Reshaping a minibinder for a PTS EIIA domain

A lysine stands out from one of the target's helices, offering a long hydrocarbon stem to lie against and a positive tip to pair with. The target is a PTS EIIA type-2 domain-containing protein from Lentilactobacillus, or possibly one domain of it, and the design is a 77-residue minibinder. Every structure and every effect on binding described here is computed rather than measured.

Target sequence: MKLMNEDSVIFAEKQYTKRELFESVCNQLAKSRVLSDASEVVKQLLEREEISDTRIDDLIAMPHCESSAVIFPKIILVNCRKFPIFWDHDVMVTGIVFLFIPTSDSDEIKEIPHFVKKLADPNVTKELFESNNRTQFIADVHLFERR

Starting binder: MYEEIVEEIYERLEEAGETVDDEFFLETILWALDERLELVRSMRARGASEEEIEEVKRRVSEKIREAFRNAKQSSNQ

Predicted structure:
Amino acid sequence: MKLMNEDSVIFAEKQYTKRELFESVCNQLAKSRVLSDASEVVKQLLEREEISDTRIDDLIAMPHCESSAVIFPKIILVNCRKFPIFWDHDVMVTGIVFLFIPTSDSDEIKEIPHFVKKLADPNVTKELFESNNRTQFIADVHLFERR
Amino acid sequence: MYEEIVEEIYERLEEAGETVDDEFFLETILWALDERLELVRSMRARGASEEEIEEVKRRVSEKIREAFRNAKQSSNQ
Repeated sequence: MKLMNEDSVIFAEKQYTKRELFESVCNQLAKSRVLSDASEVVKQLLEREEISDTRIDDLIAMPHCESSAVIFPKIILVNCRKFPIFWDHDVMVTGIVFLFIPTSDSDEIKEIPHFVKKLADPNVTKELFESNNRTQFIADVHLFERR
Repeated sequence: MYEEIVEEIYERLEEAGETVDDEFFLETILWALDERLELVRSMRARGASEEEIEEVKRRVSEKIREAFRNAKQSSNQ
């Protein structure tokens, strides 16, 4: 998994709705050929969130999609501390971990579980999602991924 | 009917919270989120009240958070 790629790490510089964020992320991944159909993946993500949210902690959501429209496994990290995002009715999130999982098997998929398990450490998630600027956030992600 | 499904989700999440196997942990968390979704869809299709649906969602959601807490305690030292 290439978390060192600048495209995998987003520091939100404006207010997004949940839909706007999903569209922005999936459109970018389609341009890079990680997704074969951005609008289908957005639809799947939104339909999932409409029934049940994907929050894994009070302020952190983990939207995910396992789909044939995913060509390569991908993790996208979003720090939205400056512009928290409404995730459900009256709930805001400041950190988002996208998981894009292909239906075909590959060794790269195994890096996703390792990353998620490390997120269980609250000191790690605090450091990542309380970062105040993009450069610092990218640096923190590189240090986190190294281990 | 749906209580049996809730109990299966609980058992799998407890197991995931106690494992050091990263793949099993993630697979179980994602599976539990999917099962919660399918359970809600099934309950709604059978005419369950929104109150019943929200209670089931809350129960499963709290268990998922508990699984993360347990994994954190077992893997981070």

That lysine is target K117, met at the start by binder T19, D22, F25 and A71. The binder's second helix runs from there past target P113 and H64 to R48 and I51, while its third helix faces the target's R55 to D58 loop. Each trial makes replacements in the best design so far, called the template. Residues belong to the binder unless assigned to the target.

What does D22N+A71L do? Predicted binding is weaker. D22, in the second helix, has a hydrogen bond to target H114 and a salt bridge to target K117, and loop residue A71 rests against the same lysine. Asparagine removes the charge and leucine adds bulk, but the variant cannot be placed reliably, so the cause stays open.

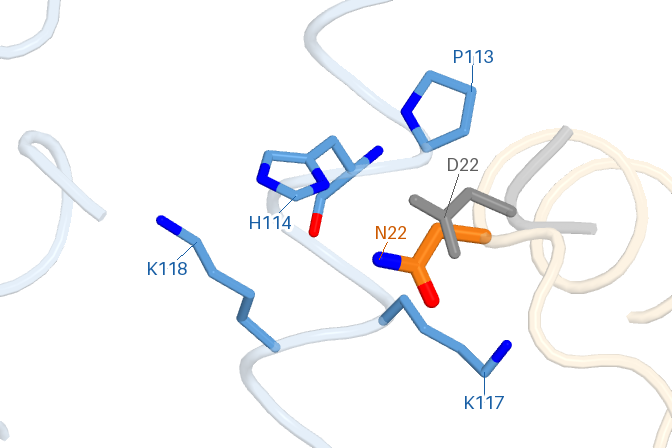
D22N laid onto the template's pose, with the old side chain gray, the new one orange, and target P113, H114, K117 and K118 blue. Throughout, dashed lines are the polar contacts of just the one model drawn; a bond that most other predictions lack is treated as absent in the text.

How does E23V+R65F fare? It brings a large predicted gain and becomes the template. R65, in the third helix, pairs with target D58 but also sits near the like charge of target R55. Phenylalanine lies along target R55, I56, D57 and D58, plausibly exchanging that repulsion for broad packing. In the second helix, V23 keeps the glutamate's contact with target P113 and drops the one with target K110. Either replacement may contribute.

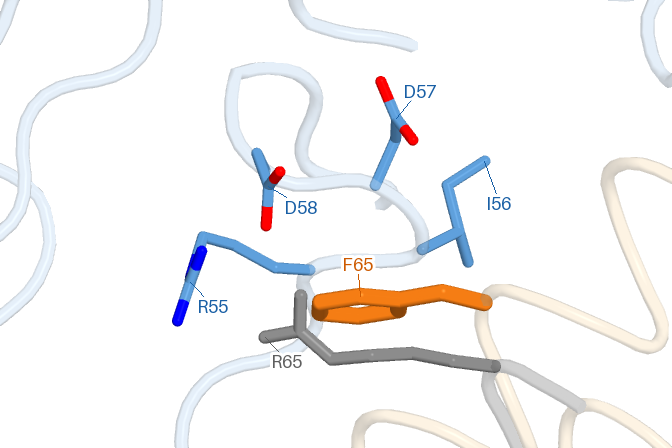
R65F beside target R55, I56, D57 and D58.

What comes of D22F+R36H+L37K+F65Y? The calculation strongly disfavors it. In the template, D22 and R36 form salt bridges with target K117 and D53 respectively, L37 leans on target I51 and S52, and F65 covers the target loop. The trial removes both charge pairs and makes both nonpolar side chains more polar. No dependable complex emerges to show which change matters.

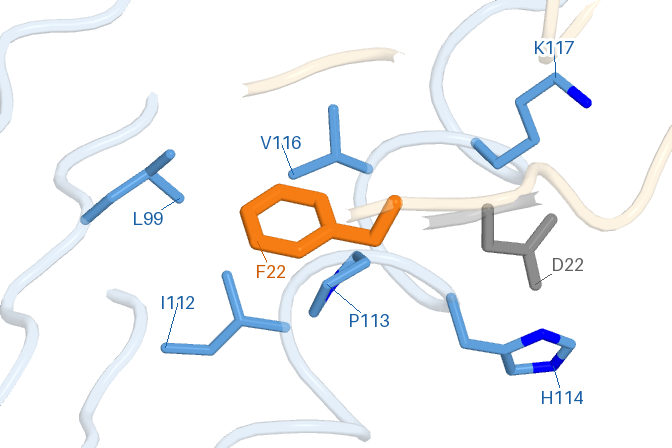
D22F laid onto the template's pose, near target P113, H114, V116 and K117.

And L33D+Q73T? This pair is predicted to bind far worse. L33, in the second helix, touches target T54 and hydrogen-bonds through its backbone to target R48, while Q73, in the tail, bonds to the backbone of target K117. The new placement is uncertain. Putting a carboxylate where leucine packs could be costly, though the shorter side chain at 73 may share the blame.

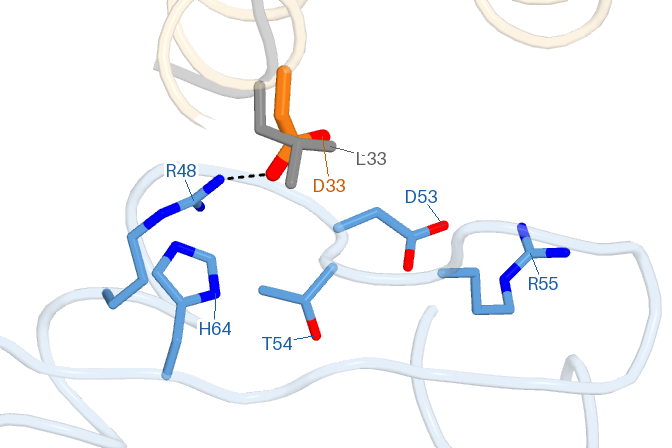
L33D among target R48, D53, T54, R55 and H64.

Where does L37A+E54L lead? Predicted binding is stronger, and both replacements enter the template. Alanine keeps the leucine's contact with target I51 but releases target S52. The L33 backbone switches its hydrogen bond from target R48 to target S52, and R41 eases off target I51. A smaller side chain may let the second helix settle differently. Position 54, in the third helix, has no lasting target contact before or after, so contacts cannot explain any part it plays.

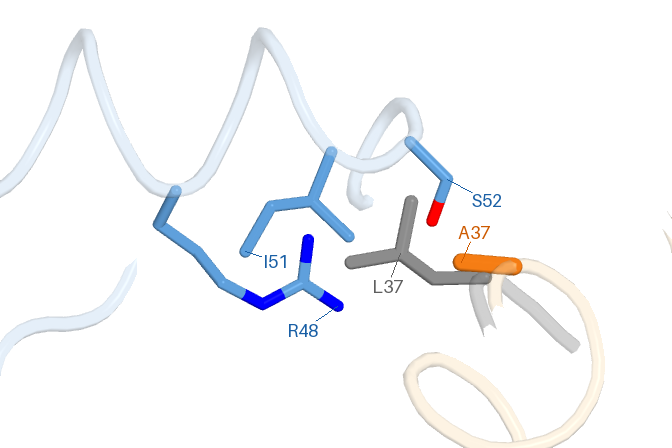
L37A with target R48, I51 and S52.

What happens with R36Q+F65H+F68I+K72N? The result is a large predicted loss. F68, in the third helix, spans target I56, V116 and A120, whereas isoleucine reaches only the first of these. Q36 gives up the arginine's hydrogen bond to the backbone of target D53. H65 gains hydrogen bonds to target R55 and D58, and N72 meets target A120 and D121, but these additions apparently do not offset what is lost.

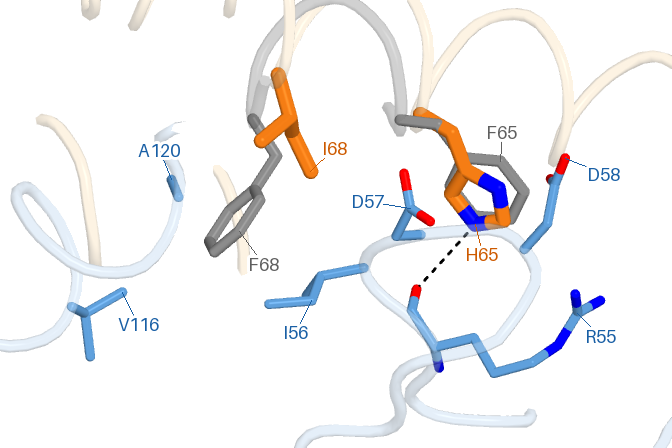
F65H+F68I with target R55 to D58, V116 and A120.

How is L30F+D34G+R36Y+Q73M judged? Predicted binding is much weaker, with no trustworthy arrangement of the complex. In the template, L30 sits against target H64, D34 pairs with target R48, and R36 bonds to the backbone of target D53, while Q73 now has no steady partner. Three contacts of the second helix thus change together, and glycine may also loosen the helix itself.

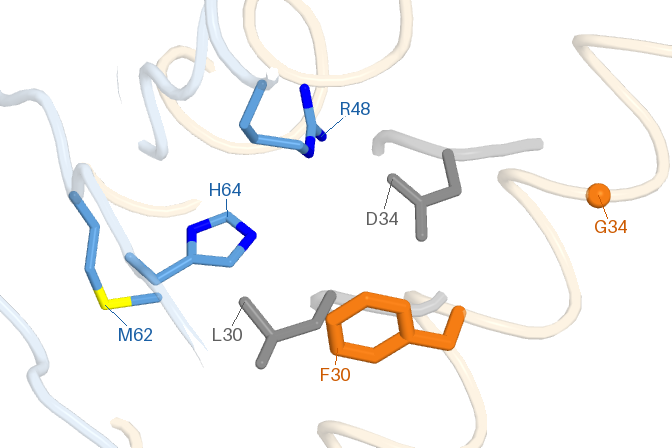
L30F+D34G laid onto the template's pose, beside target R48, M62 and H64.

What about F25A+K57E? It is strongly disfavored by the calculation. F25, in the second helix, covers target K117 and A120, a surface alanine is probably too short to fill. K57, in the third helix, just grazes target D88, so glutamate might bring like charges together. Both ideas are tentative, since the variant's position is poorly defined.

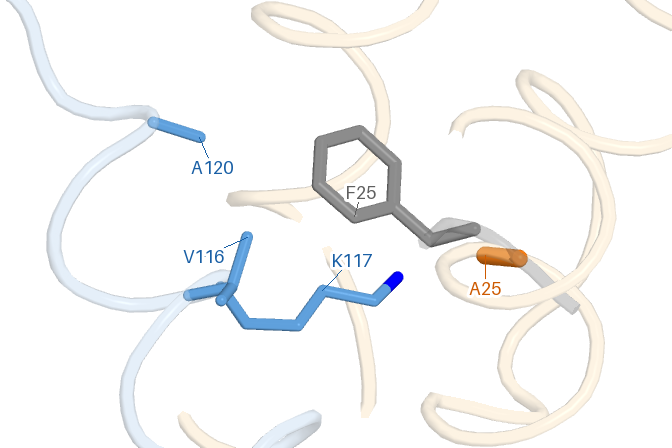
F25A next to target V116, K117 and A120.

What is the effect of D21N+A71G? The design is predicted to bind worse. Both are loop positions near target K117, with A71 resting on it and D21 only brushing it. Neither new residue holds a contact, the binder shifts, and A37 leaves target I51. The missing methyl group or glycine's added flexibility could be responsible, although D21N is not ruled out.

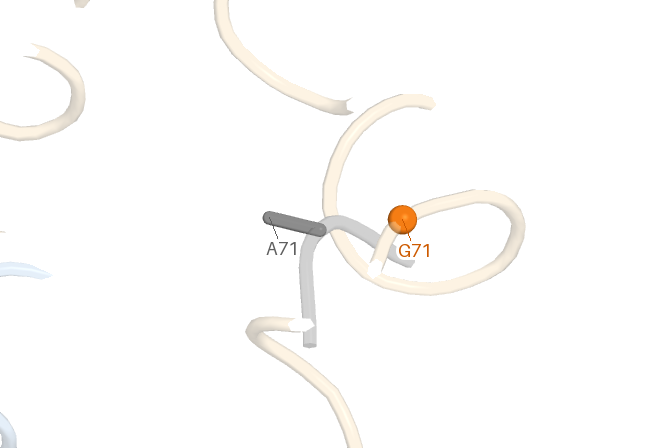
A71G with the old binder laid onto the new pose and no target residue close enough to draw.

How does T19Y+F68W turn out? It gives a large predicted loss. Loop residue T19 hydrogen-bonds through its backbone to target K117, and tyrosine there finds no stable partner. W68 retains target A120 but loses target I56 and V116. R69 also loses a salt bridge to target D57, and new polar links from R36 and K57 seem not to compensate.

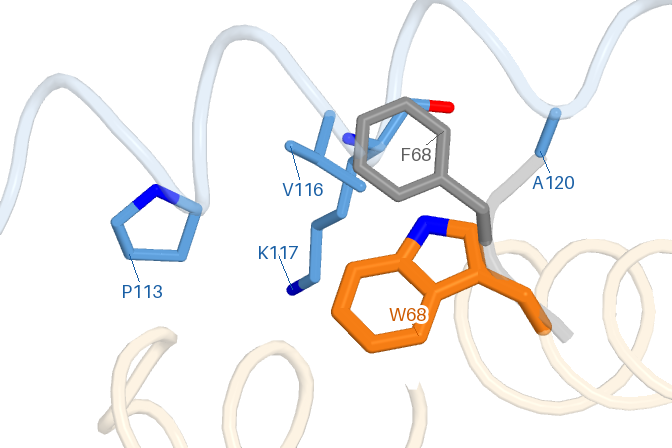
F68W with the old binder laid onto the new pose, near target P113, V116, K117 and A120.

What follows from F25A+R36Y+R41H+K57M? Predicted binding is far weaker. The binder adopts a different placement, in which A25, Y36 and M57 have no lasting target contact and H41, like the arginine before it, only skims target I51. The packing of F25 on target K117 and A120 is gone. F25A has now appeared in two large predicted losses, which suggests that the ring matters without isolating it.

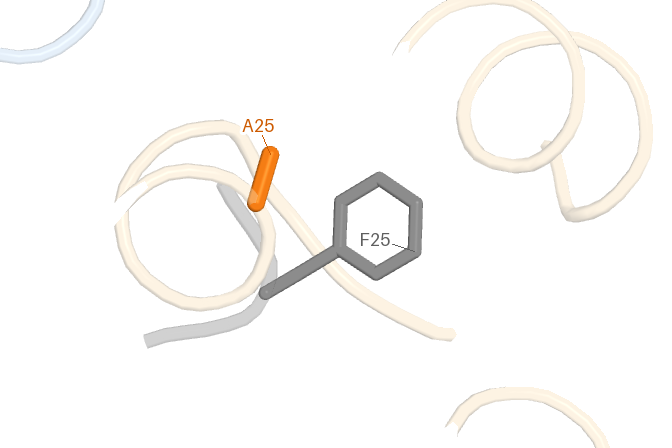
F25A with the old binder laid onto the new pose and no target residue within drawing range.

And L26Y+F65Y? The calculation disfavors this pair. In the second helix, Y26 keeps the leucine's contacts with target L99, P113 and V116 and adds target I112. Y65 stays on the target loop but loses target D58, and R69 parts from target P122, while K57 gains a salt bridge to target D53. These contacts give no clear explanation, though partly burying the new hydroxyl groups could carry a cost.

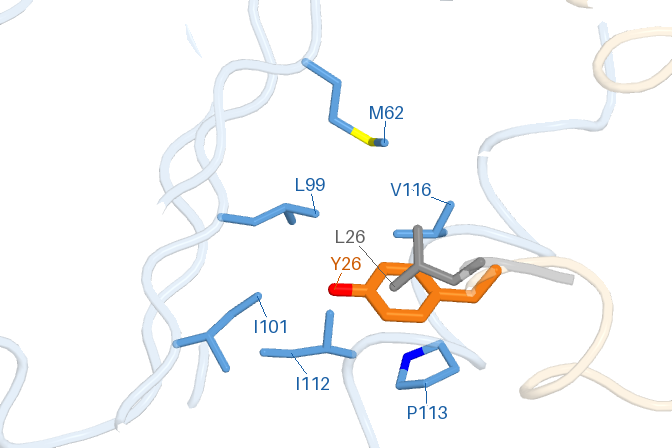
L26Y among target L99, I101, I112, P113 and V116.

What does F68N+R69M bring? A large predicted loss follows. Asparagine abandons the hydrophobic patch of target I56, V116 and A120 and scarcely reaches target K117. Methionine loses the arginine's salt bridge to target D57 and its contact with target P122. The binder shifts, shedding backbone hydrogen bonds at T19 and L33, which suggests that this part of the third helix helps position the rest.

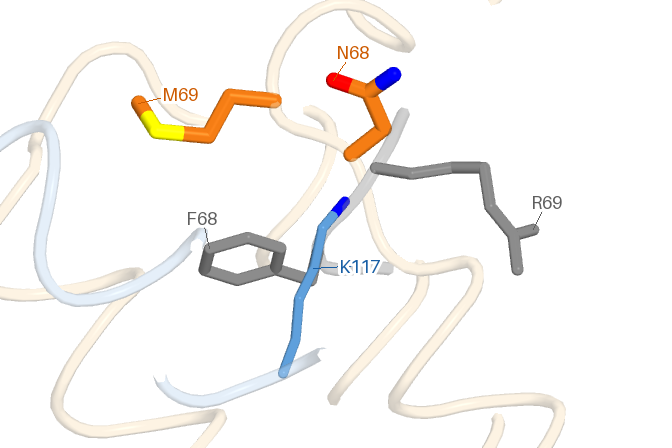
F68N+R69M with the old binder laid onto the new pose, beside target K117.

How does V23Y+R36H+R41L+F68W fare? It is predicted to bind better, and all four replacements pass into the template. Y23 stays on target P113. H36 loses the hydrogen bond to target D53 and only brushes target S52, while L41, further along the second helix, settles against target I51, a natural partner for leucine. L30 gains target L99, and L33 gains target H64 and recovers its bond to target R48. This time W68 covers target I56, V116 and A120 together, so the earlier predicted loss with tryptophan may reflect T19Y or the different surroundings.

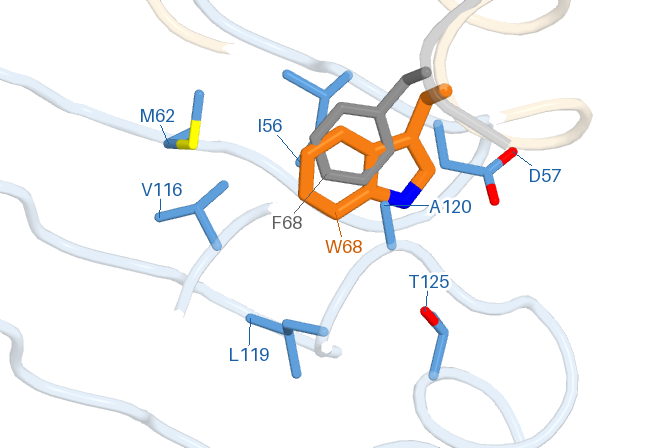
F68W among target I56, M62, V116, L119 and A120.

What happens with E14K+D22P? Predicted binding is much weaker. Proline still touches target K117 but loses the aspartate's salt bridge and its contacts with target P113 and H114. The binder moves, and F25, L30 and L33 each lose some packing. Position 14, in the first helix, holds no steady target contact with either charge.

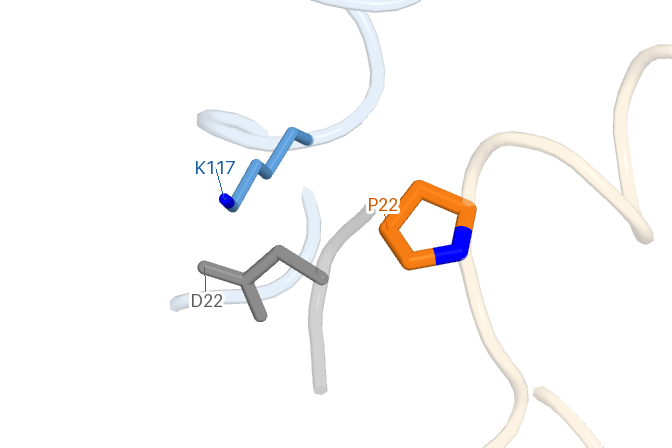
D22P with the old binder laid onto the new pose, beside target K117.

And D22P+Q77N? Predicted binding is essentially unchanged, and the template stays. Here proline rests against target P113, H114 and K117 without the aspartate's hydrogen bond or salt bridge. A71 slips off target K117, and the terminal residue 77 has no steady contact either way. The polar bonds of D22 therefore look dispensable in this template. Suspicion for the previous loss falls on E14K, alone or with proline, though direct contacts do not explain it.

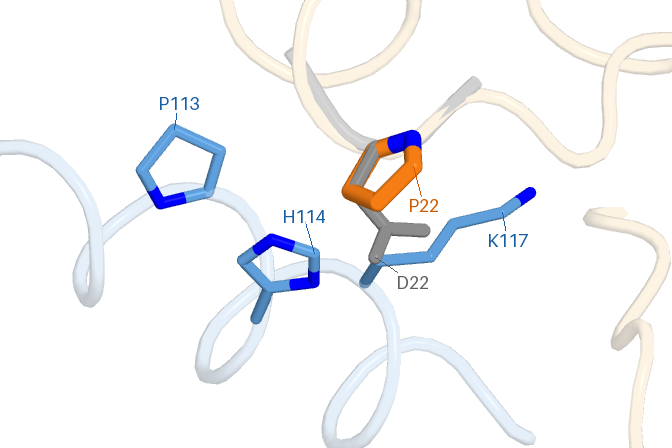
D22P against target P113, H114 and K117.

The best design overall carries E23Y+R36H+L37A+R41L+E54L+R65F+F68W. It is predicted to bind far better than the start, and its interface is modelled with confidence.

Final binder: MYEEIVEEIYERLEEAGETVDDYFFLETILWALDEHAELVLSMRARGASEEEILEVKRRVSEKIFEAWRNAKQSSNQ

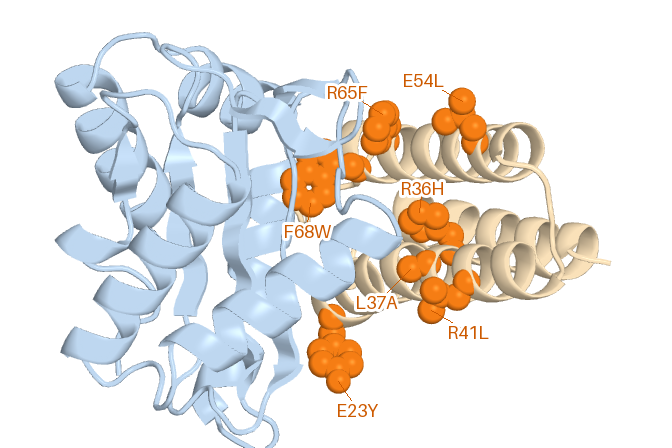
The final complex, with the target pale blue, the binder pale orange, and side chains that differ from the start as orange spheres.

For this target, the predictions favor a largely nonpolar face across two helices. The third helix supplies phenylalanine at 65 along target R55 to D58, and tryptophan or phenylalanine at 68 over target I56, V116 and A120. The second supplies F25 against target K117 and A120, tyrosine or valine at 23 on target P113, leucines at 26, 30 and 33, and a small A37 with L41 around target I51. Polar links complete the modelled interface, joining the T19 backbone to target K117, D34 to target R48, and R69 to target D57. At 22, aspartate is retained, and proline can match it when the packing survives.

The calculations disfavor combinations that shrink the rings at 25 or 68, make 65 more polar, put a charge at 33 or 37, or introduce glycine at 34 or 71. Since every trial changes several residues, these are inferences, but they point toward preserving hydrophobic coverage before adding hydrogen bonds or salt bridges.